The target was a putative beta-lactamase-inhibitor-like, PepSY-like domain-containing protein from Bacteroidota, possibly a single domain of it. Its binding site spread across several strands and the loops and helices beside them.

Target sequence: MKKSLLVLSTALLSVTIAFAQQKNAAVPTVARQAFEKSFPGATKVKWEKEKSDYEVNFMMSGKQMSVLYDNAGTLKETEEKIAISELPASAVAYVKQHHKNAAIKEAAKISKSDGTLNYEAEVNKTDLIFDQAGKFIRQEK

The binder was an antibody Fv, numbered here sequentially along each of its chains, VH and VL.

Starting design: VH: QVQLVQSGAEVKKPGASVKVSCKAFGYDFINYRVHWVRQAPGQGLEWVGWIFLGEDIKNYAQKFQGRVTMTRDTSISTAYMELSRLRSDDTAVYYCARQALPWSELDIWGQGTMVTVSS VL: DIQMTQSPSSVSASVGDRVTIACRASESIHNNLNWYQQRPGKAPQLLIYAASKLASGVPSRFSGSGSGTDFTLTINSLQPEDFATYYCQQHTDGYITFGGGTKLEIK

Computed backbone of the complex, before any changes:
């Protein structure tokens, strides 16, 4: 029986290795490779799990962006933060009418792989989704 | 370094088919849409359709439904457009172009492929 | 289908002139309007996106404006390399329509 006084250290190393392996397995390699190839020079890169998909937030060319990948590394959505003044006027009017005294905190344009274009306005920690013409579609958390 | 390189000029007879290739360099090919746009001699730009290269999602202009097929080979970063039952009025330069995200601009264009349909 | 009407179909101008090209959509497209420049014998090149944003490397003498249905490309102080054909382009729900083009010729 060769167990050193470092058995607890071995157990801690095992937990650390398992945690690191689990963290590395949380983002598929194909998604990371797809991202690095599509967005060379991206900075402030942060990955998050989004239900069954993987979201990456980053800065590129002075723009704040995010991209959603599935397990196969296929791009599902691209989101670019835009100035609030770039929202359709009807979307801004909708917020003023239905969310009085609340300011739009952030705005974004969302491009989906199926050709759909949406606008997003963040109000009261919720996301209001508009179609490309600025017509309200839904509220998301 | 980002570019699209197309196959060379083609001469076809009426009733034949043509398959034009568009090879991508310097970006993640499978996560963009590639559009096909044609230009008959002395004429304006005419949209043919697009294919999303990560999934088999396509939109064709109504004029080309039933005659155009867009495909891809992701292993060699190449998109294809095949136009069948060619007519003389299909004579045009055919361009491929990448759609930038999230906006709808076509930011990178291939050099064009001349397709001549003549008896 | 959204129709895009460009006017004029051609314009003659001298180096140093200011030129304005119009594009009208048959229904509102907000700012989802792009402009392209095509020099003779060359592929089109992106000039303006989102109605008013300059593409990379495009000189500041080019500007775009408009929203909804009426859009304008303006070229201030024309240069010899600006004599080309200009196209507007809209994108709605995955479908693209180009305008008919405006040929800018040296007087």
């Amino acid at each position: 029986m060769k167990k050193s006084l470092l058995v607890l250290s071995t157990a801690l190393l095992s937990v650390t290795i398992a945690f690191a392996q689990q963290k590395n397995a949380a983002v598929p390699t194909v998604a990371r490779q797809a991202f690095e190839k599509s967005f060379p020079g991206a900075t402030k890169v942060k990955w998050e799990k989004e239900k069954s998909d993987y979201e990456v937030n980053f800065m590129m060319s002075g723009k704040q962006m995010s991209v959603l990948y599935d397990n196969a590394g296929t791009l599902k959505e691209t989101e670019e933060k835009i100035a609030i003044s770039e929202l359709p006027a009807s979307a801004v009017a909708y917020v003023k009418q239905h969310h009085k005294n609340a300011a739009i905190k952030e705005a974004a344009k969302i491009s989906k792989s199926d050709g759909t274009l949406n606008y997003e306005a963040e109000v009261n920690k919720t996301d209001l989704i508009f179609d490309q013409a600025g017509k309200f579609i839904r509220q998301e958390k | 370094q980002v570019q699209l390189v197309q196959s060379g000029a083609e001469v076809k007879k009426p009733g034949a088919s043509v398959k034009v290739s568009c090879k991508a360099f310097g970006y993640d090919f499978i996560n963009y849409r590639v559009h096909w746009v044609r230009q008959a001699p002395g004429q304006g730009l005419e949209w043919v359709g697009w294919i999303f290269l990560g999934e088999d999602i396509k939109n064709y202009a109504q004029k080309f439904q039933g005659r155009v097929t867009m495909t891809r080979d992701t292993s060699i970063s190449t998109a294809y457009m095949e136009l069948s039952r060619l007519r003389s009025d299909d004579t045009a330069v055919y361009y491929c172009a990448r759609q930038a995200l999230p906006w709808s601009e076509l930011d990178i264009w291939g050099q064009g492929t001349m397709v001549t349909v003549s008896s | 289908d959204i129709q895009m009407t460009q006017s004029p179909s051609s314009v003659s101008a001298s180096v140093g002139d200011r030129v304005t090209i119009a594009c009208r959509a048959s229904e509102s497209i907000h700012n989802n309007l792009n402009w392209y420049q095509q020099r003779p014998g060359k592929a089109p090149q992106l000039l303006i996106y989102a109605a008013s944003k300059l593409a990379s490397g495009v000189p500041s003498r080019f500007s775009g404006s408009g929203s909804g249905t009426d859009f304008t490309l303006t070229i201030n102080s024309l240069q010899p390399e600006d004599f080309a054909t200009y196209y507007c382009q809209q994108h709605t729900d995955g479908y693209i329509t180009f305008g008919g083009g405006t040929k800018l010729e040296i007087k």

All structures and binding effects were computed rather than measured, and may be mistaken.

## Variant 1: VL 30, 31 and 53

The variant bearing VL His30→Val, Asn31→Val and Lys53→His was expected to bind much more weakly than the starting design. His30 had hydrogen-bonded to the backbone of target Glu86 and rested against target Pro88 and Tyr119. Asn31 had hydrogen-bonded to that tyrosine, and Lys53 had formed a salt bridge with the glutamate. Valine side chains cannot hydrogen-bond and histidine is mostly uncharged, so lost polar contacts were a plausible cause. The variant could not be placed reliably on the target, and the starting design remained the current lead.

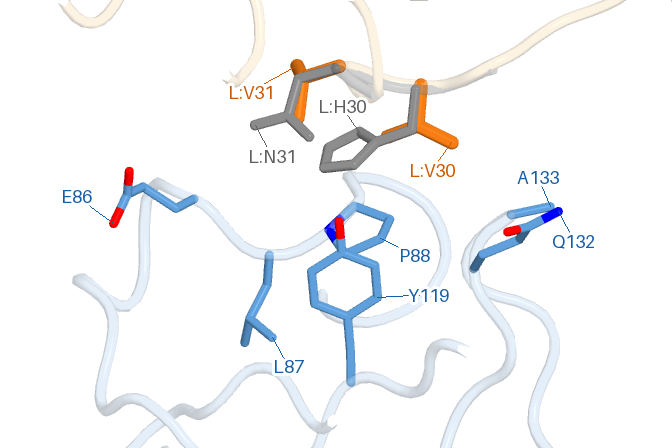
VL His30→Val and Asn31→Val are overlaid on the earlier pose, with old side chains gray, new ones orange, and target residues, including Glu86, Pro88 and Tyr119, blue. These views use one predicted model apiece and draw its polar contacts as dashes; the text counts only contacts that most of the models share.

## Variant 2: VH 55

Under VH Glu55→Tyr, predicted affinity rose above that of the current lead. This CDR-H2 glutamate had touched target Thr74 while holding its negative charge near target Asp70. Tyrosine instead hydrogen-bonded to Asp70 and lay against target Thr74 and Lys76, probably turning a repulsion into an attraction. Contacts also shifted elsewhere: VH Pro102 gained a backbone hydrogen bond to target Ser111, while VL Asn31 lost its bond to target Tyr119. The mutation was carried forward.

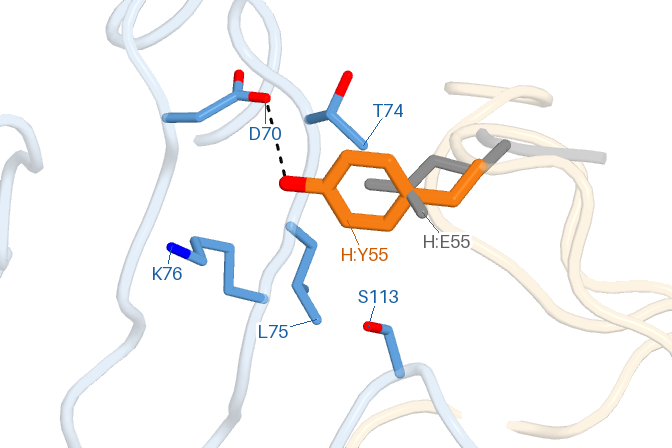
VH Glu55→Tyr is shown with target Asp70, Thr74 and Lys76.

## Variant 3: VH 52 and 54, VL 30

With VH Phe52→Tyr, VH Gly54→Asp and VL His30→Phe, the modelled complex was much looser than with the current lead. Phe52 had rested on target Thr74 and Ser113, and Gly54 had just grazed Thr74. Added polar groups may have fitted poorly there, and phenylalanine could not reproduce the hydrogen bond from VL His30 to target Glu86. No dependable structure emerged to distinguish these possibilities, and the set was dropped.

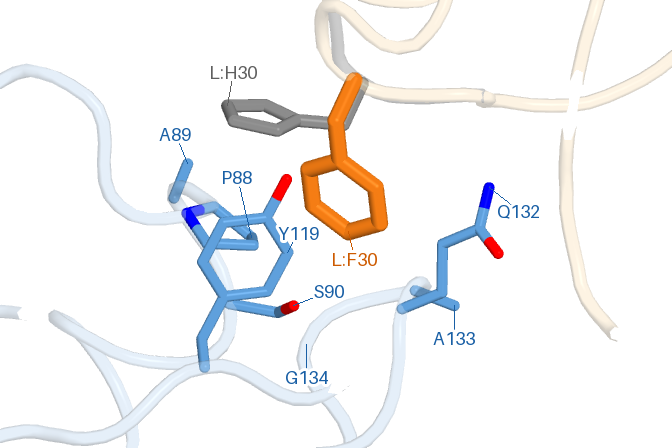
VL His30→Phe is overlaid on the earlier pose near target Pro88, Tyr119 and Gln132.

## Variant 4: VL 32

The VL Asn32→Glu variant was expected to bind far more weakly than the current lead and was not kept. In the lead, this CDR-L1 asparagine lay against target Gln132. A longer, charged side chain may not have suited that space, although the variant's binding geometry was uncertain.

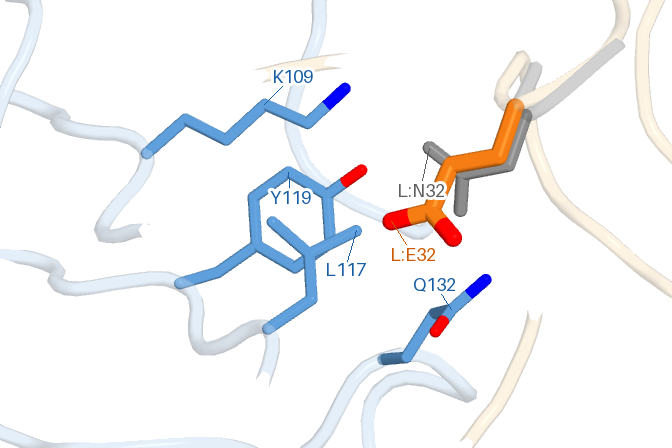
VL Asn32→Glu is superimposed on the earlier pose beside target Lys109, Tyr119 and Gln132.

## Variant 5: VL 32

Under VL Asn32→Trp, computed affinity fell far below that of the current lead. Again, no reliable complex showed what replaced the contact with target Gln132. Glutamate and tryptophan differ in chemistry but are both larger than asparagine, which suggested limited room. Asparagine was retained.

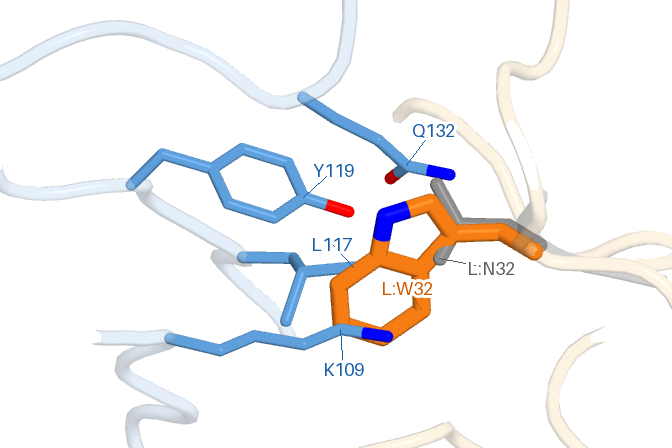
VL Asn32→Trp is superimposed on the earlier pose beside target Leu117, Tyr119 and Gln132.

## Variant 6: VH 33

The complex bearing VH Arg33→Ala was predicted to be much looser than with the current lead. This CDR-H1 arginine had hydrogen-bonded to the backbone of target Lys112. Alanine has neither the reach nor the side-chain donors for that bond, a likely explanation even though its own contacts could not be established. Arginine stayed.

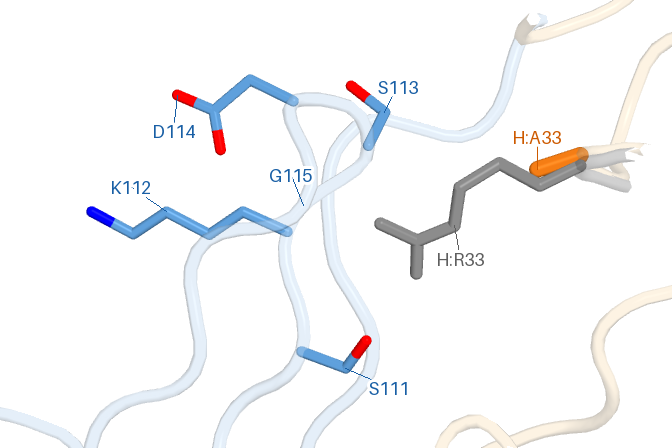
VH Arg33→Ala is laid onto the earlier pose near target Lys112, Ser113 and Asp114.

## Variant 7: VH 52, VL 32 and 91

Combining VH Phe52→Pro, VL Asn32→Ile and VL His91→Ala was expected to weaken binding greatly relative to the current lead. The set removed the aromatic ring lying on target Thr74 and Ser113 and altered two neighbours of target Gln132. His91 had bonded to that glutamine through a backbone hydrogen bond, which need not depend on its side chain. No mutation could be singled out, no trustworthy arrangement emerged, and all three were discarded.

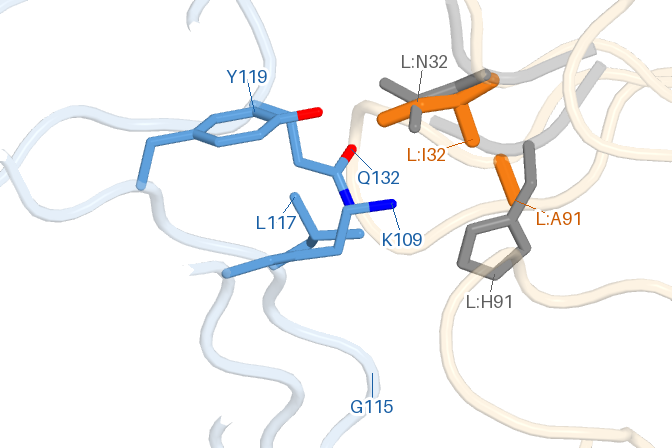
VL Asn32→Ile and His91→Ala appear with target Leu117, Tyr119 and Gln132.

## Variant 8: VH 55

Under VH Tyr55→Phe, predicted affinity dropped sharply from that of the current lead. The ring still lay against target Thr74 and Lys76 and also touched target Ser113, but the hydrogen bond to target Asp70 was gone. VH Asn31 also lost contact with Thr74. Because the two side chains differ only by a hydroxyl, the comparison suggested that tyrosine's value depended on its hydrogen bond. Tyrosine was kept.

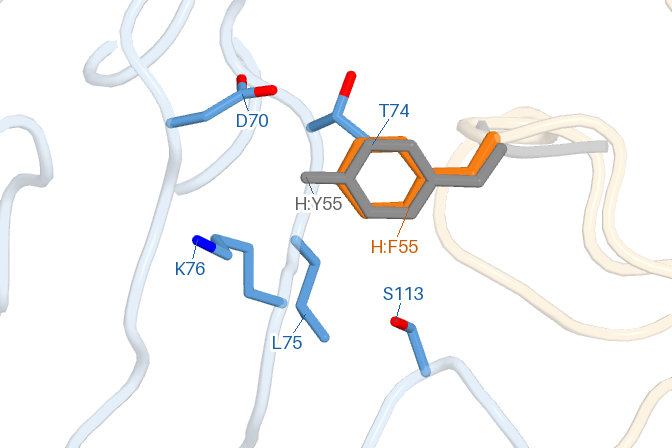
VH Tyr55→Phe appears with target Asp70, Thr74, Lys76 and Ser113.

## Variant 9: VH 32, 52 and 55

With VH Tyr32→Ala, Phe52→Glu and Tyr55→Phe, the computed complex was far looser than with the current lead. Tyr32 had only brushed target Ser38. Losing the Tyr55 hydroxyl had already been costly alone, and a charge in place of the Phe52 ring may have further disturbed packing on target Thr74. The variant had no well-defined binding mode and was set aside.

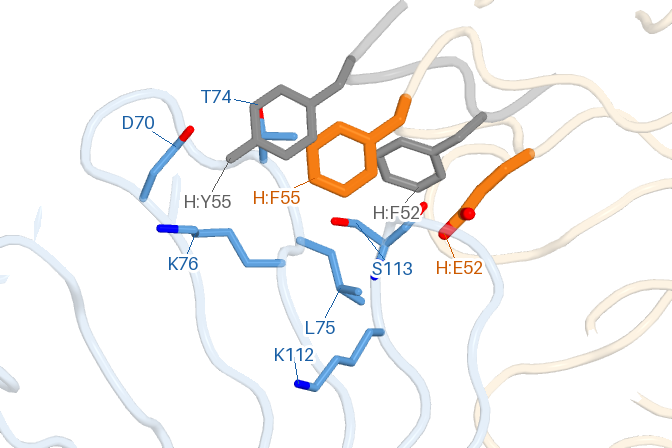
VH Tyr55→Phe and Phe52→Glu are shown with target Asp70, Thr74 and Ser113.

## Variant 10: VH 30, 31 and 55

The VH Ile30→Thr, Asn31→Leu and Tyr55→Ser variant was expected to bind much more weakly than the current lead. Ile30 had made only glancing contact, but Asn31 had hydrogen-bonded to the backbone of target Gly73 and Leu75, as a leucine side chain cannot. Serine preserved a hydroxyl at VH 55 but lacked the ring and was probably too short to reach target Asp70. No reliable structure was available to check these inferences, and the lead was unchanged.

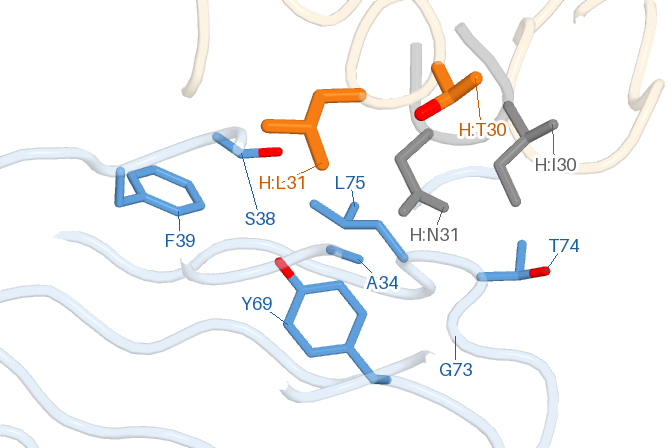
VH Asn31→Leu and Ile30→Thr are shown with target Gly73, Thr74 and Leu75.

## Variant 11: VH 53

Under VH Leu53→Pro, predicted affinity climbed far above that of the current lead. Neither residue touched the target consistently, so contacts did not explain the gain. Proline restricts backbone motion and may have steadied CDR-H2, which presented Phe52 and Tyr55 to the target. This variant became the current lead.

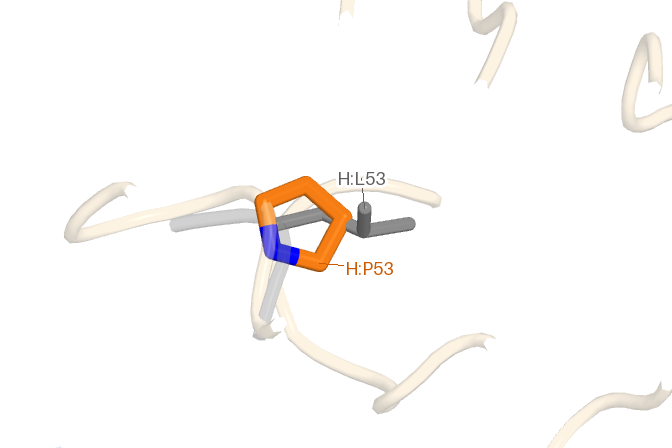
VH Leu53→Pro is shown with no target residue near enough to draw.

## Variant 12: VL 55, 93 and 96

The complex bearing VL Ala55→His, Asp93→Asn and Ile96→Tyr was predicted to be tighter than with the current lead. Positions 55 and 96 made no lasting target contact before or after. Position 93, in CDR-L3, kept its backbone hydrogen bond to target Gln132, while VL Thr92 stopped touching that residue. These contacts did not account for the improvement, and no single mutation could be credited. All three were carried forward.

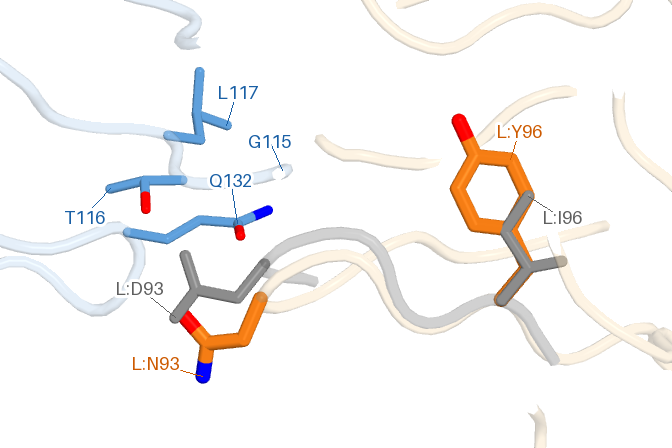
VL Asp93→Asn and Ile96→Tyr appear with target Gly115, Leu117 and Gln132.

## Variant 13: VH 32

The VH Tyr32→Ala variant was expected to bind about as tightly as the current lead. By this stage the tyrosine both touched and hydrogen-bonded to target Ser38, whereas alanine made no persistent contact. That interaction apparently contributed little, perhaps because water could satisfy the same groups. The lead kept its tyrosine.

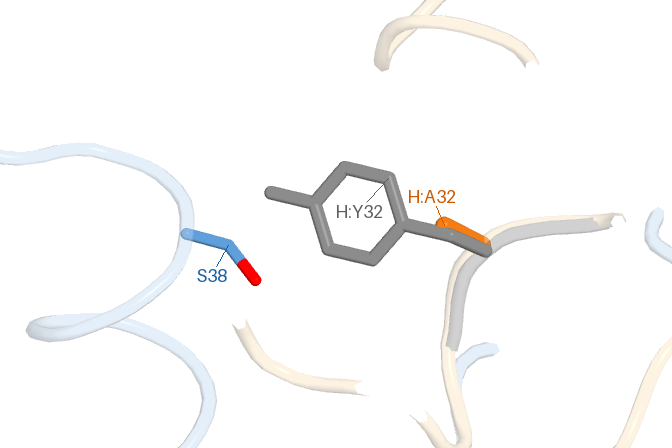
VH Tyr32→Ala is shown beside target Ser38.

## Variant 14: VL 91

Under VL His91→Thr, computed affinity hardly moved from that of the current lead. Both residues made a backbone hydrogen bond to target Gln132, which probably explained why the side chain could be exchanged. The mutation was not adopted.

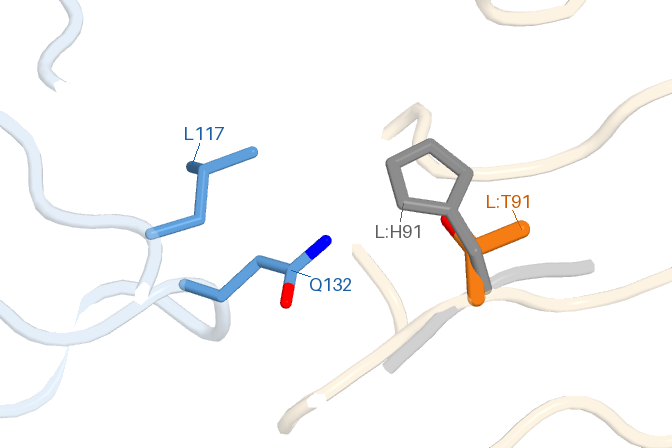
VL His91→Thr is shown beside target Leu117 and Gln132.

## Variant 15: VH 103

With VH Trp103→His, the modelled complex was much looser than with the current lead. This CDR-H3 tryptophan had hydrogen-bonded to target Glu80 and nestled against it and target Lys109, Ile110, Ser111 and Leu117. Histidine held none of these contacts, and VH Pro102 lost its backbone bond to Ser111. The smaller ring presumably could not span these strands as the indole had. Tryptophan was retained.

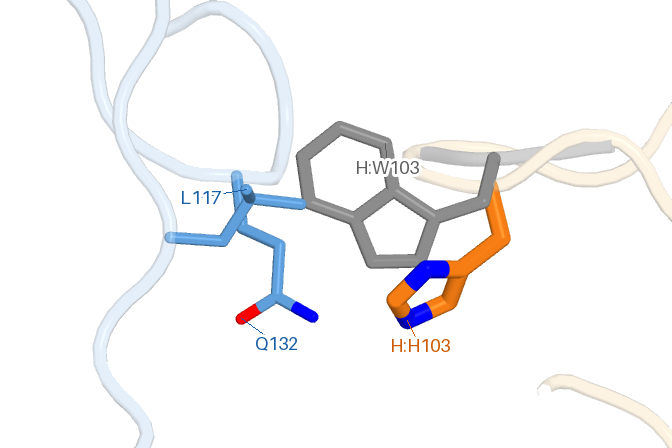
VH Trp103→His appears near target Leu117 and Gln132, with the old binder laid onto the new pose.

## The resulting design

The best design was variant 12, which combined VH Leu53→Pro and Glu55→Tyr with VL Ala55→His, Asp93→Asn and Ile96→Tyr. Its interface was modelled with confidence, and its predicted binding was far stronger than that of the starting design.

Final design: VH: QVQLVQSGAEVKKPGASVKVSCKAFGYDFINYRVHWVRQAPGQGLEWVGWIFPGYDIKNYAQKFQGRVTMTRDTSISTAYMELSRLRSDDTAVYYCARQALPWSELDIWGQGTMVTVSS VL: DIQMTQSPSSVSASVGDRVTIACRASESIHNNLNWYQQRPGKAPQLLIYAASKLHSGVPSRFSGSGSGTDFTLTINSLQPEDFATYYCQQHTNGYYTFGGGTKLEIK

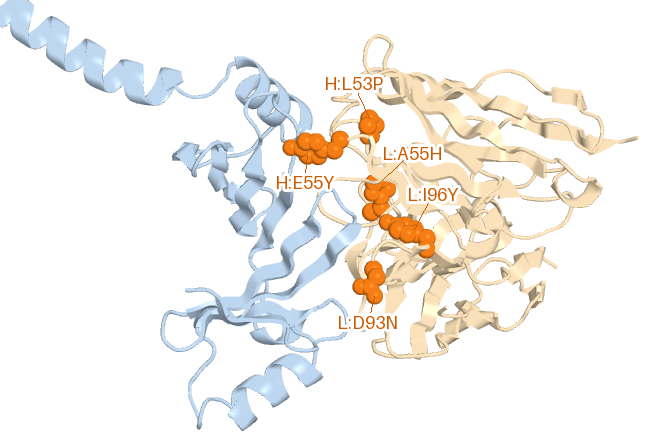
The whole final complex is shown with the target pale blue, the binder pale orange, and side chains that differ from the start as orange spheres.

The predictions favored a large aromatic hydrogen-bond donor at VH 103, facing target Glu80, and a tyrosine at VH 55, bonding to target Asp70. They also favored a long donor, arginine, at VH 33 to reach the target backbone, and a compact asparagine at VL 32 beside target Gln132. Proline at VH 53 helped without steady target contact, and the three VL mutations helped as a group. VH Asn31, VH Phe52 and VL His30 appeared worth preserving for their hydrogen bonds or packing, although they were changed only in combinations. VH 32 tolerated alanine and VL 91 tolerated threonine.

The predictions argued against placing an acid or a ring without a hydroxyl opposite target Asp70, enlarging VL 32, or shrinking the side chains at VH 33 and VH 103.